# Minibinder variants against methylmalonyl-CoA mutase

The target was methylmalonyl-CoA mutase from Thalassospira: MTSPELATNLARFAEMEGRHPRLLLATASSAEESHHKHVATLFADGGFDVDIAPKNSDAQSIARQAVDCDADILVLIRLSLTAEDRVGVADVISSLAALDAEYIKFGIVGKTDDPARDNVDFVFDLEHLGTDDCEALVGYILEIEEDRVAQHI

Starting binder: SREADELKDRLREERGIRLFNYYGTERVYVVYADGSSRVYEEGEDEEEEKDPEVRRAMRLMRRRYRERLRRRR

Predicted structure:
Amino acid sequence: MTSPELATNLARFAEMEGRHPRLLLATASSAEESHHKHVATLFADGGFDVDIAPKNSDAQSIARQAVDCDADILVLIRLSLTAEDRVGVADVISSLAALDAEYIKFGIVGKTDDPARDNVDFVFDLEHLGTDDCEALVGYILEIEEDRVAQHI
Amino acid sequence: SREADELKDRLREERGIRLFNYYGTERVYVVYADGSSRVYEEGEDEEEEKDPEVRRAMRLMRRRYRERLRRRR
């Protein structure tokens, strides 16, 4: 059940944008693909329109897909912090920048002690991912859009 | 596109059924109320799905995807 705060933020987003907030979900390696259903379901219940990146997508493809699907949010599921990842955090950041797509907010679902946390827009703990995280994330993208409008004047 | 979002919302809220696109493809991932799931592959006819609302949602989602592809040209 959606919290009153989340429902309020979703309604404000819909008023401003005319749609649900959009999220592209990707994985850092094939090992994390078993978590797709759980994570996608939680974000869908949190009010996001969720698309899933095809398996074996690389960082450049994931960034391009996020642009092409009009994503507000790009989420990478990342549990392993080794060099075995198919998709590196720095490579996603660089690929978004190369597409002039830094307006897309990029974060990790995984471990909150991930050393990449200072380089991404958010990090959520996979084991505790829930409605409060969805509320915070919608609130975050609302604040960015509201700040852009206020600065336009 | 709004019609797809509205039907997906009703399926999720009223029946606990969630549908997702695999972006860059016409594959549709369906998670049913009991937690079971199915991927409908790109060549798989929507008529394989016995639930008429899920079939309709899949058709709308695939149509929306094709529309986005045309706009990118």

Every structure and binding verdict here came from computation, with no experimental measurement behind it.

## The binder's sheet and its neighbors

The first mutant combined the binder swaps D5E and Y22E, and was far superior by the score. On the first strand, Y22 had rested against target I52, whereas E22 lay against target P54. Position 5 remained an acid near target D49, and binder S37 replaced G35 as a contact for target K37. These shifts did not obviously explain so large a gain, and neither swap was tested alone. Both were carried forward in the new parent.

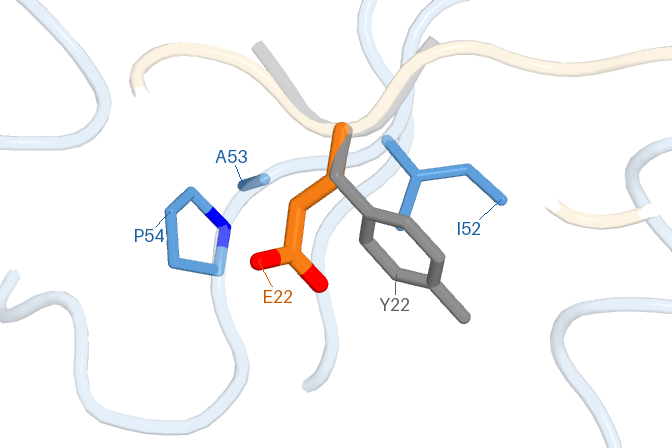
Y22E is shown beside target I52, A53 and P54, with the old side chain gray, the new one orange and target residues blue. Only one of the repeated predictions is pictured each time, with dashes for its possible hydrogen bonds; the text counts only contacts that most of the models share.

E22W with V31H was strongly disfavored by the calculation, so the parent stayed. E22 had touched target P54 and V31 had touched target K37, but the mutant could not be placed reliably. One or both rings may have been too bulky.

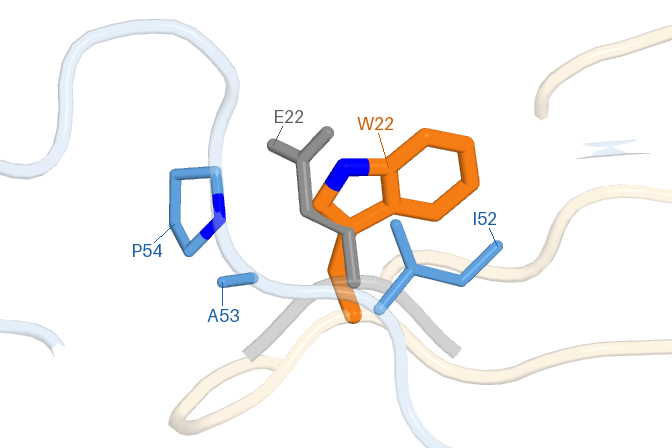
E22W is shown with target I52, A53 and P54.

Y23P plus S37E was predicted to destabilize the complex and was dropped. In the loop after the first strand, Y23 had made a backbone hydrogen bond to target I52 and covered target Q65, D68 and C69. Proline, which has no backbone NH, lost that bond and sat against target L24, D51 and Q65. E37 gained a salt bridge to target K37, yet the pair still lost ground.

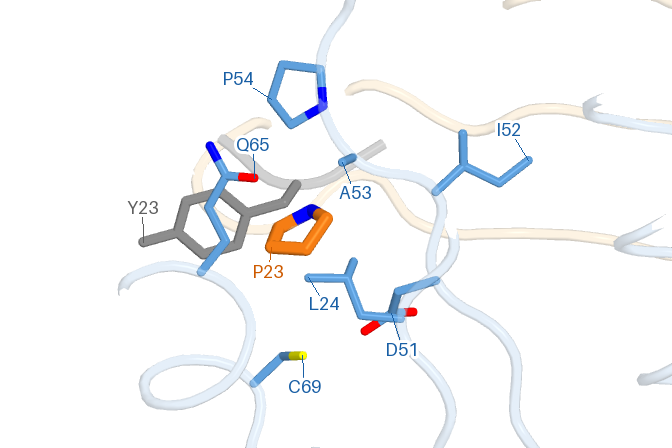
Y23P appears among target L24, D51, I52 and Q65.

R68L left the score about level and was not kept. Neither arginine nor leucine held a steady target contact from this spot on the third helix, which probably explained the indifference.

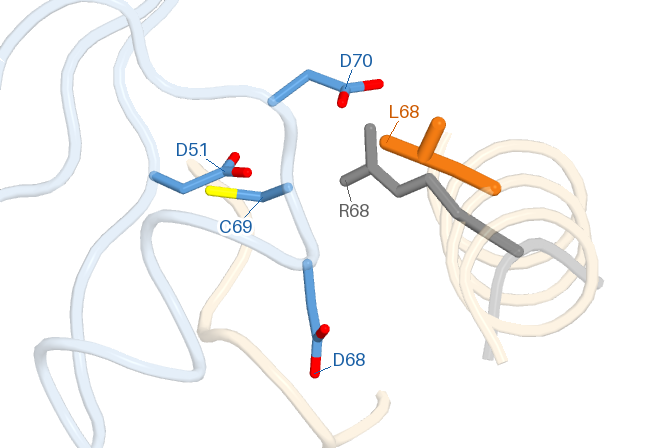
R68L is drawn with target D51, D68, C69 and D70.

The mutant carrying F20N and R64G was far inferior by the score and was discarded. Binder F20 had filled a hydrophobic patch formed by target A40, A44, V50 and I52, while binder R64 had no lasting partner. No dependable binding mode remained. Small, polar asparagine was a poor chemical match for that patch, although glycine could also have loosened the third helix.

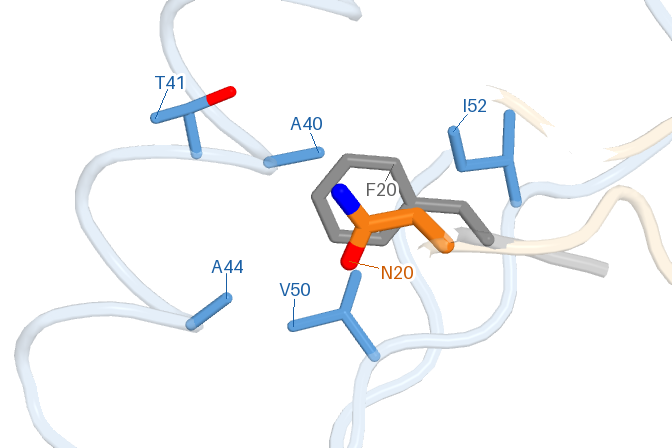
F20N is shown against target A40, A44, V50 and I52.

The calculation was indifferent to Y23F, and the parent kept its tyrosine. Phenylalanine preserved the backbone bond to target I52 and the packing against target Q65, D68 and C69, suggesting that the hydroxyl added little here.

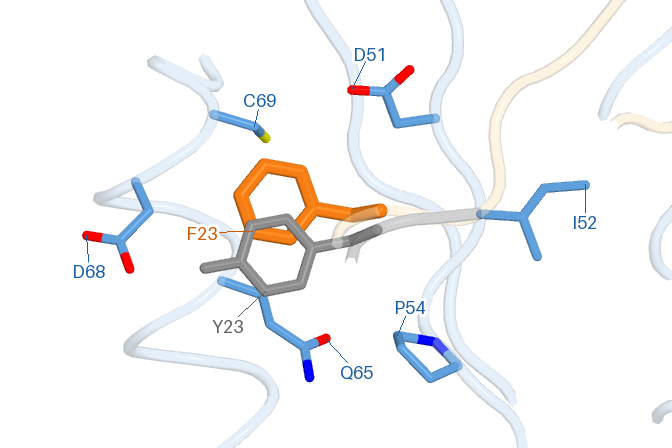
Y23F appears with target I52, Q65, D68 and C69.

## The first helix and first strand

D9Y together with R27Q was inferior by the score and was set aside. D9 had hydrogen-bonded to target H20, whereas tyrosine only leaned on it. Q27 removed a positive charge near target K55, and new polar contacts appeared elsewhere, including a salt bridge from binder E5 to target R22. The lost bond to the histidine may have outweighed these gains.

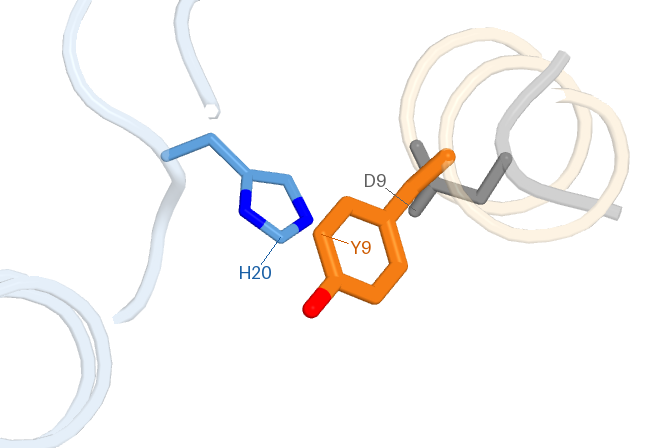
D9Y is shown beside target H20.

Pairing R18P with N21D was predicted to destabilize the complex severely, and neither was retained. R18 had lain across target T41 and formed a salt bridge with target D45, while the N21 backbone had bonded to target I52. The mutant had no credible docked arrangement. Proline removed the charge and probably distorted the strand, and aspartate may have been repelled by target D51.

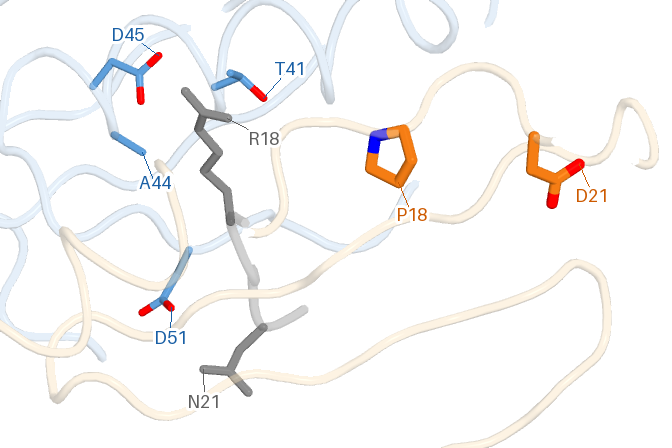
R18P and N21D are overlaid on the parent's pose near target T41, A44, D45 and D51.

K8Y with the reversion E22Y was heavily disfavored by the calculation and went no further. The parent's K8 had paired with target D49 and its E22 had met target P54, but the mutant's placement was uncertain. Since the starting binder had docked with Y22, losing the lysine's salt bridge plausibly added to any cost of the reversion.

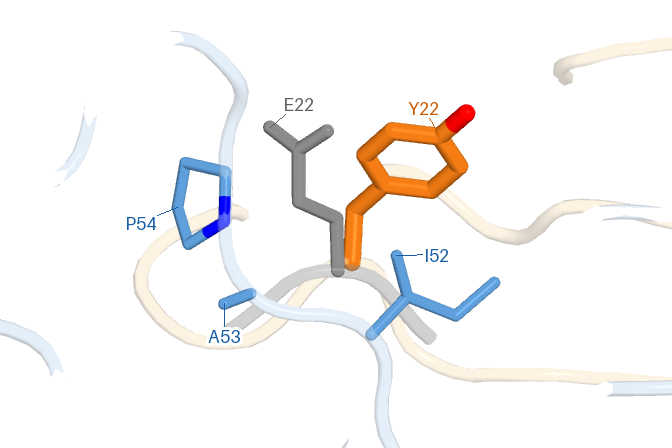
E22Y is drawn alongside target I52, A53 and P54.

## The third helix and other charged positions

R68Y made no real difference to the score and was not adopted. Like leucine before it, tyrosine found no consistent partner on the target.

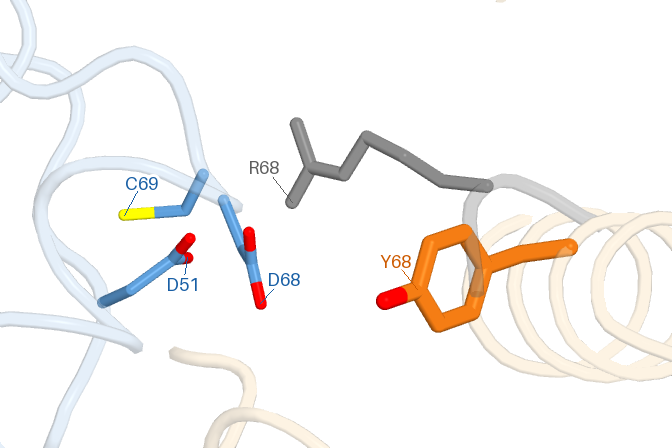
R68Y is shown with target D51, D68 and C69.

R64E was predicted to stabilize the complex, and this mutant became the parent. Neither side chain contacted the target steadily in this comparison, but binder R68 now settled against target R22, and binder E5 against target H20. An acid in this arginine-rich helix may have eased repulsion from target R22 and helped position R68, one turn away.

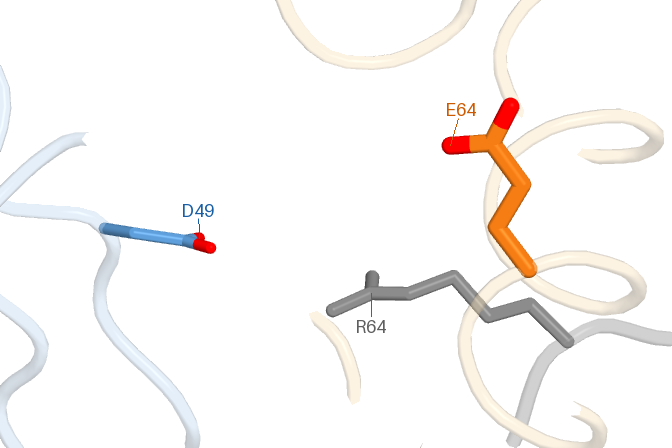
R64E is pictured with target D49.

Combining Y23L and R68D gave a mutant inferior by the score, so the parent stood. Leucine kept the backbone bond to target I52 but shifted toward target L24, D51 and C69, giving up tyrosine's hydrogen bond to target D68. In this parent, binder R68 had formed salt bridges with target D49 and D51, and aspartate made neither. A position that had tolerated swaps earlier may therefore have come to matter once E64 was present.

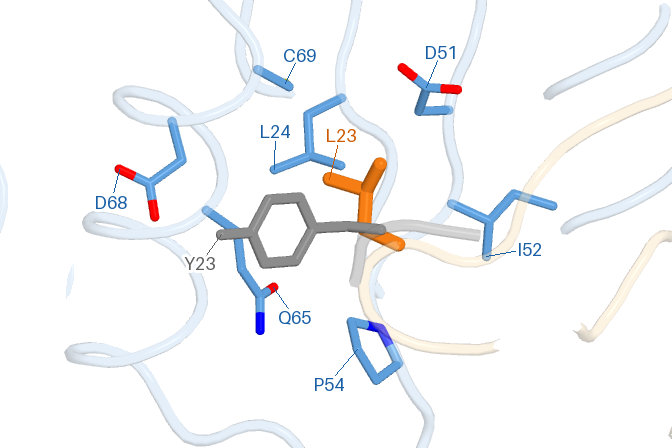
Y23L appears among target L24, D51, I52, D68 and C69.

R12E plus R73A was strongly disfavored by the calculation and was rejected. R12 had rested on target A44, which glutamate hardly reached. The salt bridge from binder K8 to target D49 also vanished, as did R18's packing against target T41. Position 73 had no steady contact either way, so the likelier cause was an extra acid facing the region around target D45 and D49.

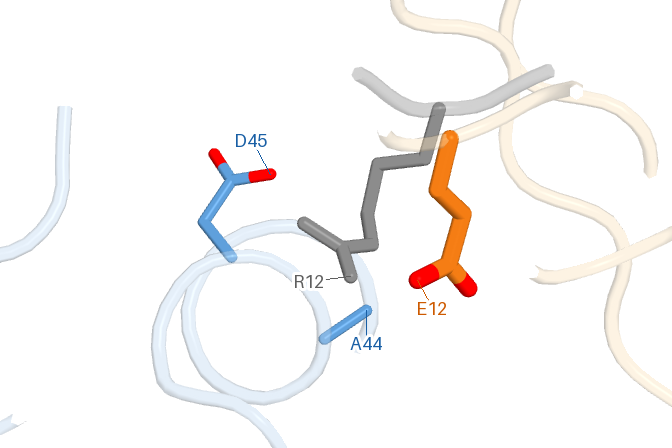
R12E is shown near target A44 and D45.

## The strand edge, loop and sheet face

N21L with Y23P was superior by the score, and both swaps entered the parent. L21 kept the backbone bond to target I52. P23 gave up tyrosine's hydrogen bonds to target I52 and D68 but nestled among target L24, P54, Q65 and C69. On the third helix, binder Y65 reached target D68, and binder R68 traded its bridge to target D51 for a bond to the backbone of target C69. Proline had fared differently alongside S37E, so its value seemed to depend on the accompanying residues, or else L21 supplied the gain.

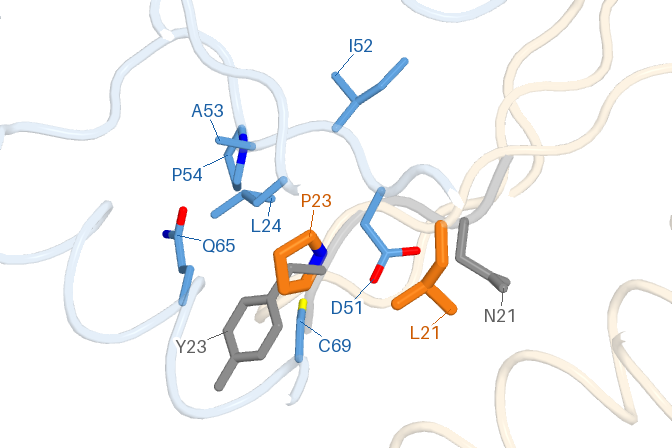
N21L and Y23P are drawn with target L24, I52, P54, Q65 and C69.

R18Y and S37H together were predicted to leave the complex about as stable, and were not carried forward. Tyrosine replaced the salt bridge to target D45 with a hydrogen bond and spread over target T41 and A44, while H37 stayed against target K37. Binder R12 took up a salt bridge to target D45, possibly compensating for the missing arginine.

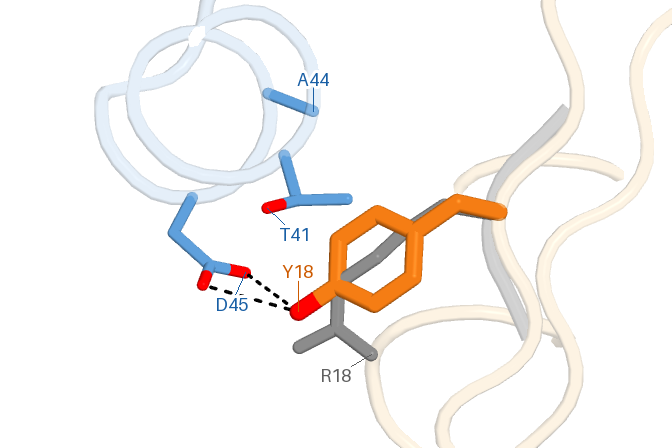
R18Y is shown against target T41, A44 and D45.

F20W with V31E was disfavored by the calculation, leaving the parent unchanged. Tryptophan held target A40, V50 and I52 but lost target A44. Despite its complementary charge, E31 only grazed target K37, where valine had packed, and binder Y29 lost contact with target K37 and I52. Close nonpolar packing seemed to be worth more here than added bulk or charge.

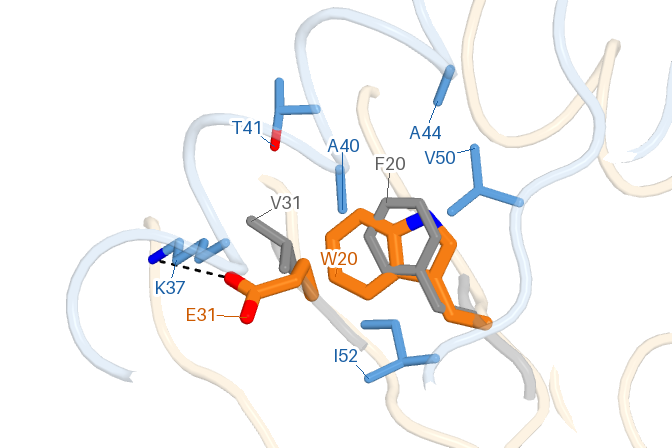
F20W and V31E appear with target K37, A40, A44, V50 and I52.

A4V plus Y29L was neither favored nor disfavored, and was not taken up. Position 4 had no steady hold on the target in either form. Leucine retained tyrosine's contact with target K37 while losing those with target H36 and I52, suggesting that the full ring was dispensable.

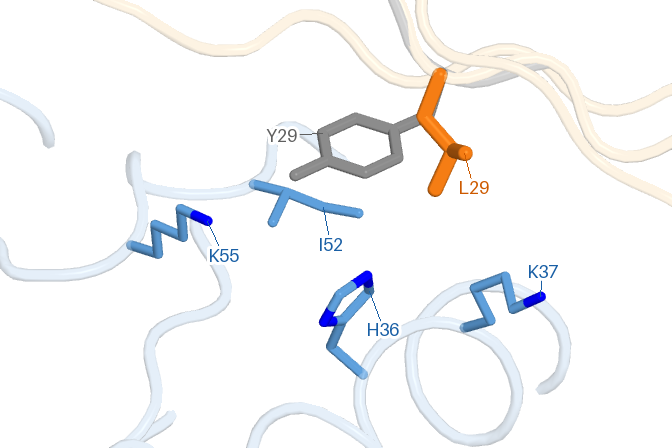
Y29L is shown with target H36, K37, I52 and K55.

## The whole interface

The best design carried D5E, N21L, Y22E, Y23P and R64E. It was far superior to the start by the score, with a confidently predicted interface.

Final binder: SREAEELKDRLREERGIRLFLEPGTERVYVVYADGSSRVYEEGEDEEEEKDPEVRRAMRLMRREYRERLRRRR

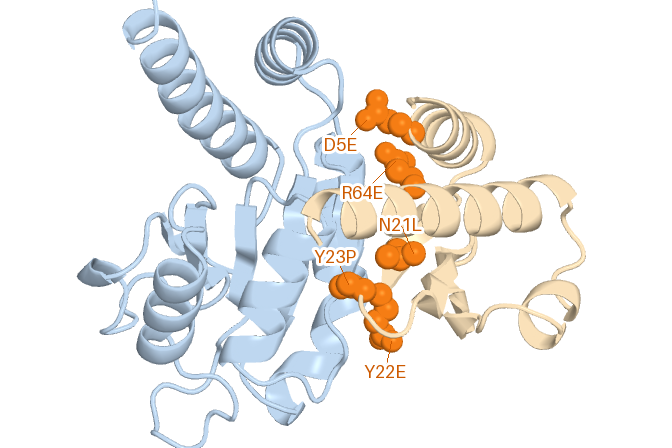
The final complex is shown with the target pale blue, the binder pale orange and side chains that differ from the start as orange spheres.

The predictions favored a binder whose first strand paired with target I52 through the backbone of position 21, with F20 filling the patch at target A40, A44, V50 and I52. Glutamate at 22 and proline at 23, the latter accompanied by L21, covered target P54. Small, nonpolar V31 suited target K37. Position 18 appeared to accept arginine or tyrosine against target D45, and position 29 tyrosine or leucine.

Around that core, the calculation preferred K8 opposite target D49, D9 bonded to target H20, and R12 over target A44. It also favored an acid at 64, which bridged to target R22 in the final model, with R68 reaching target D49.

The swaps to avoid, by these predictions, were aromatics at 8, 9 or 22, proline at 18, asparagine or tryptophan at 20, histidine at 31, and acids at 12, 21, 31, 37 or 68. Each was tested alongside a second swap, so individual blame remained an inference.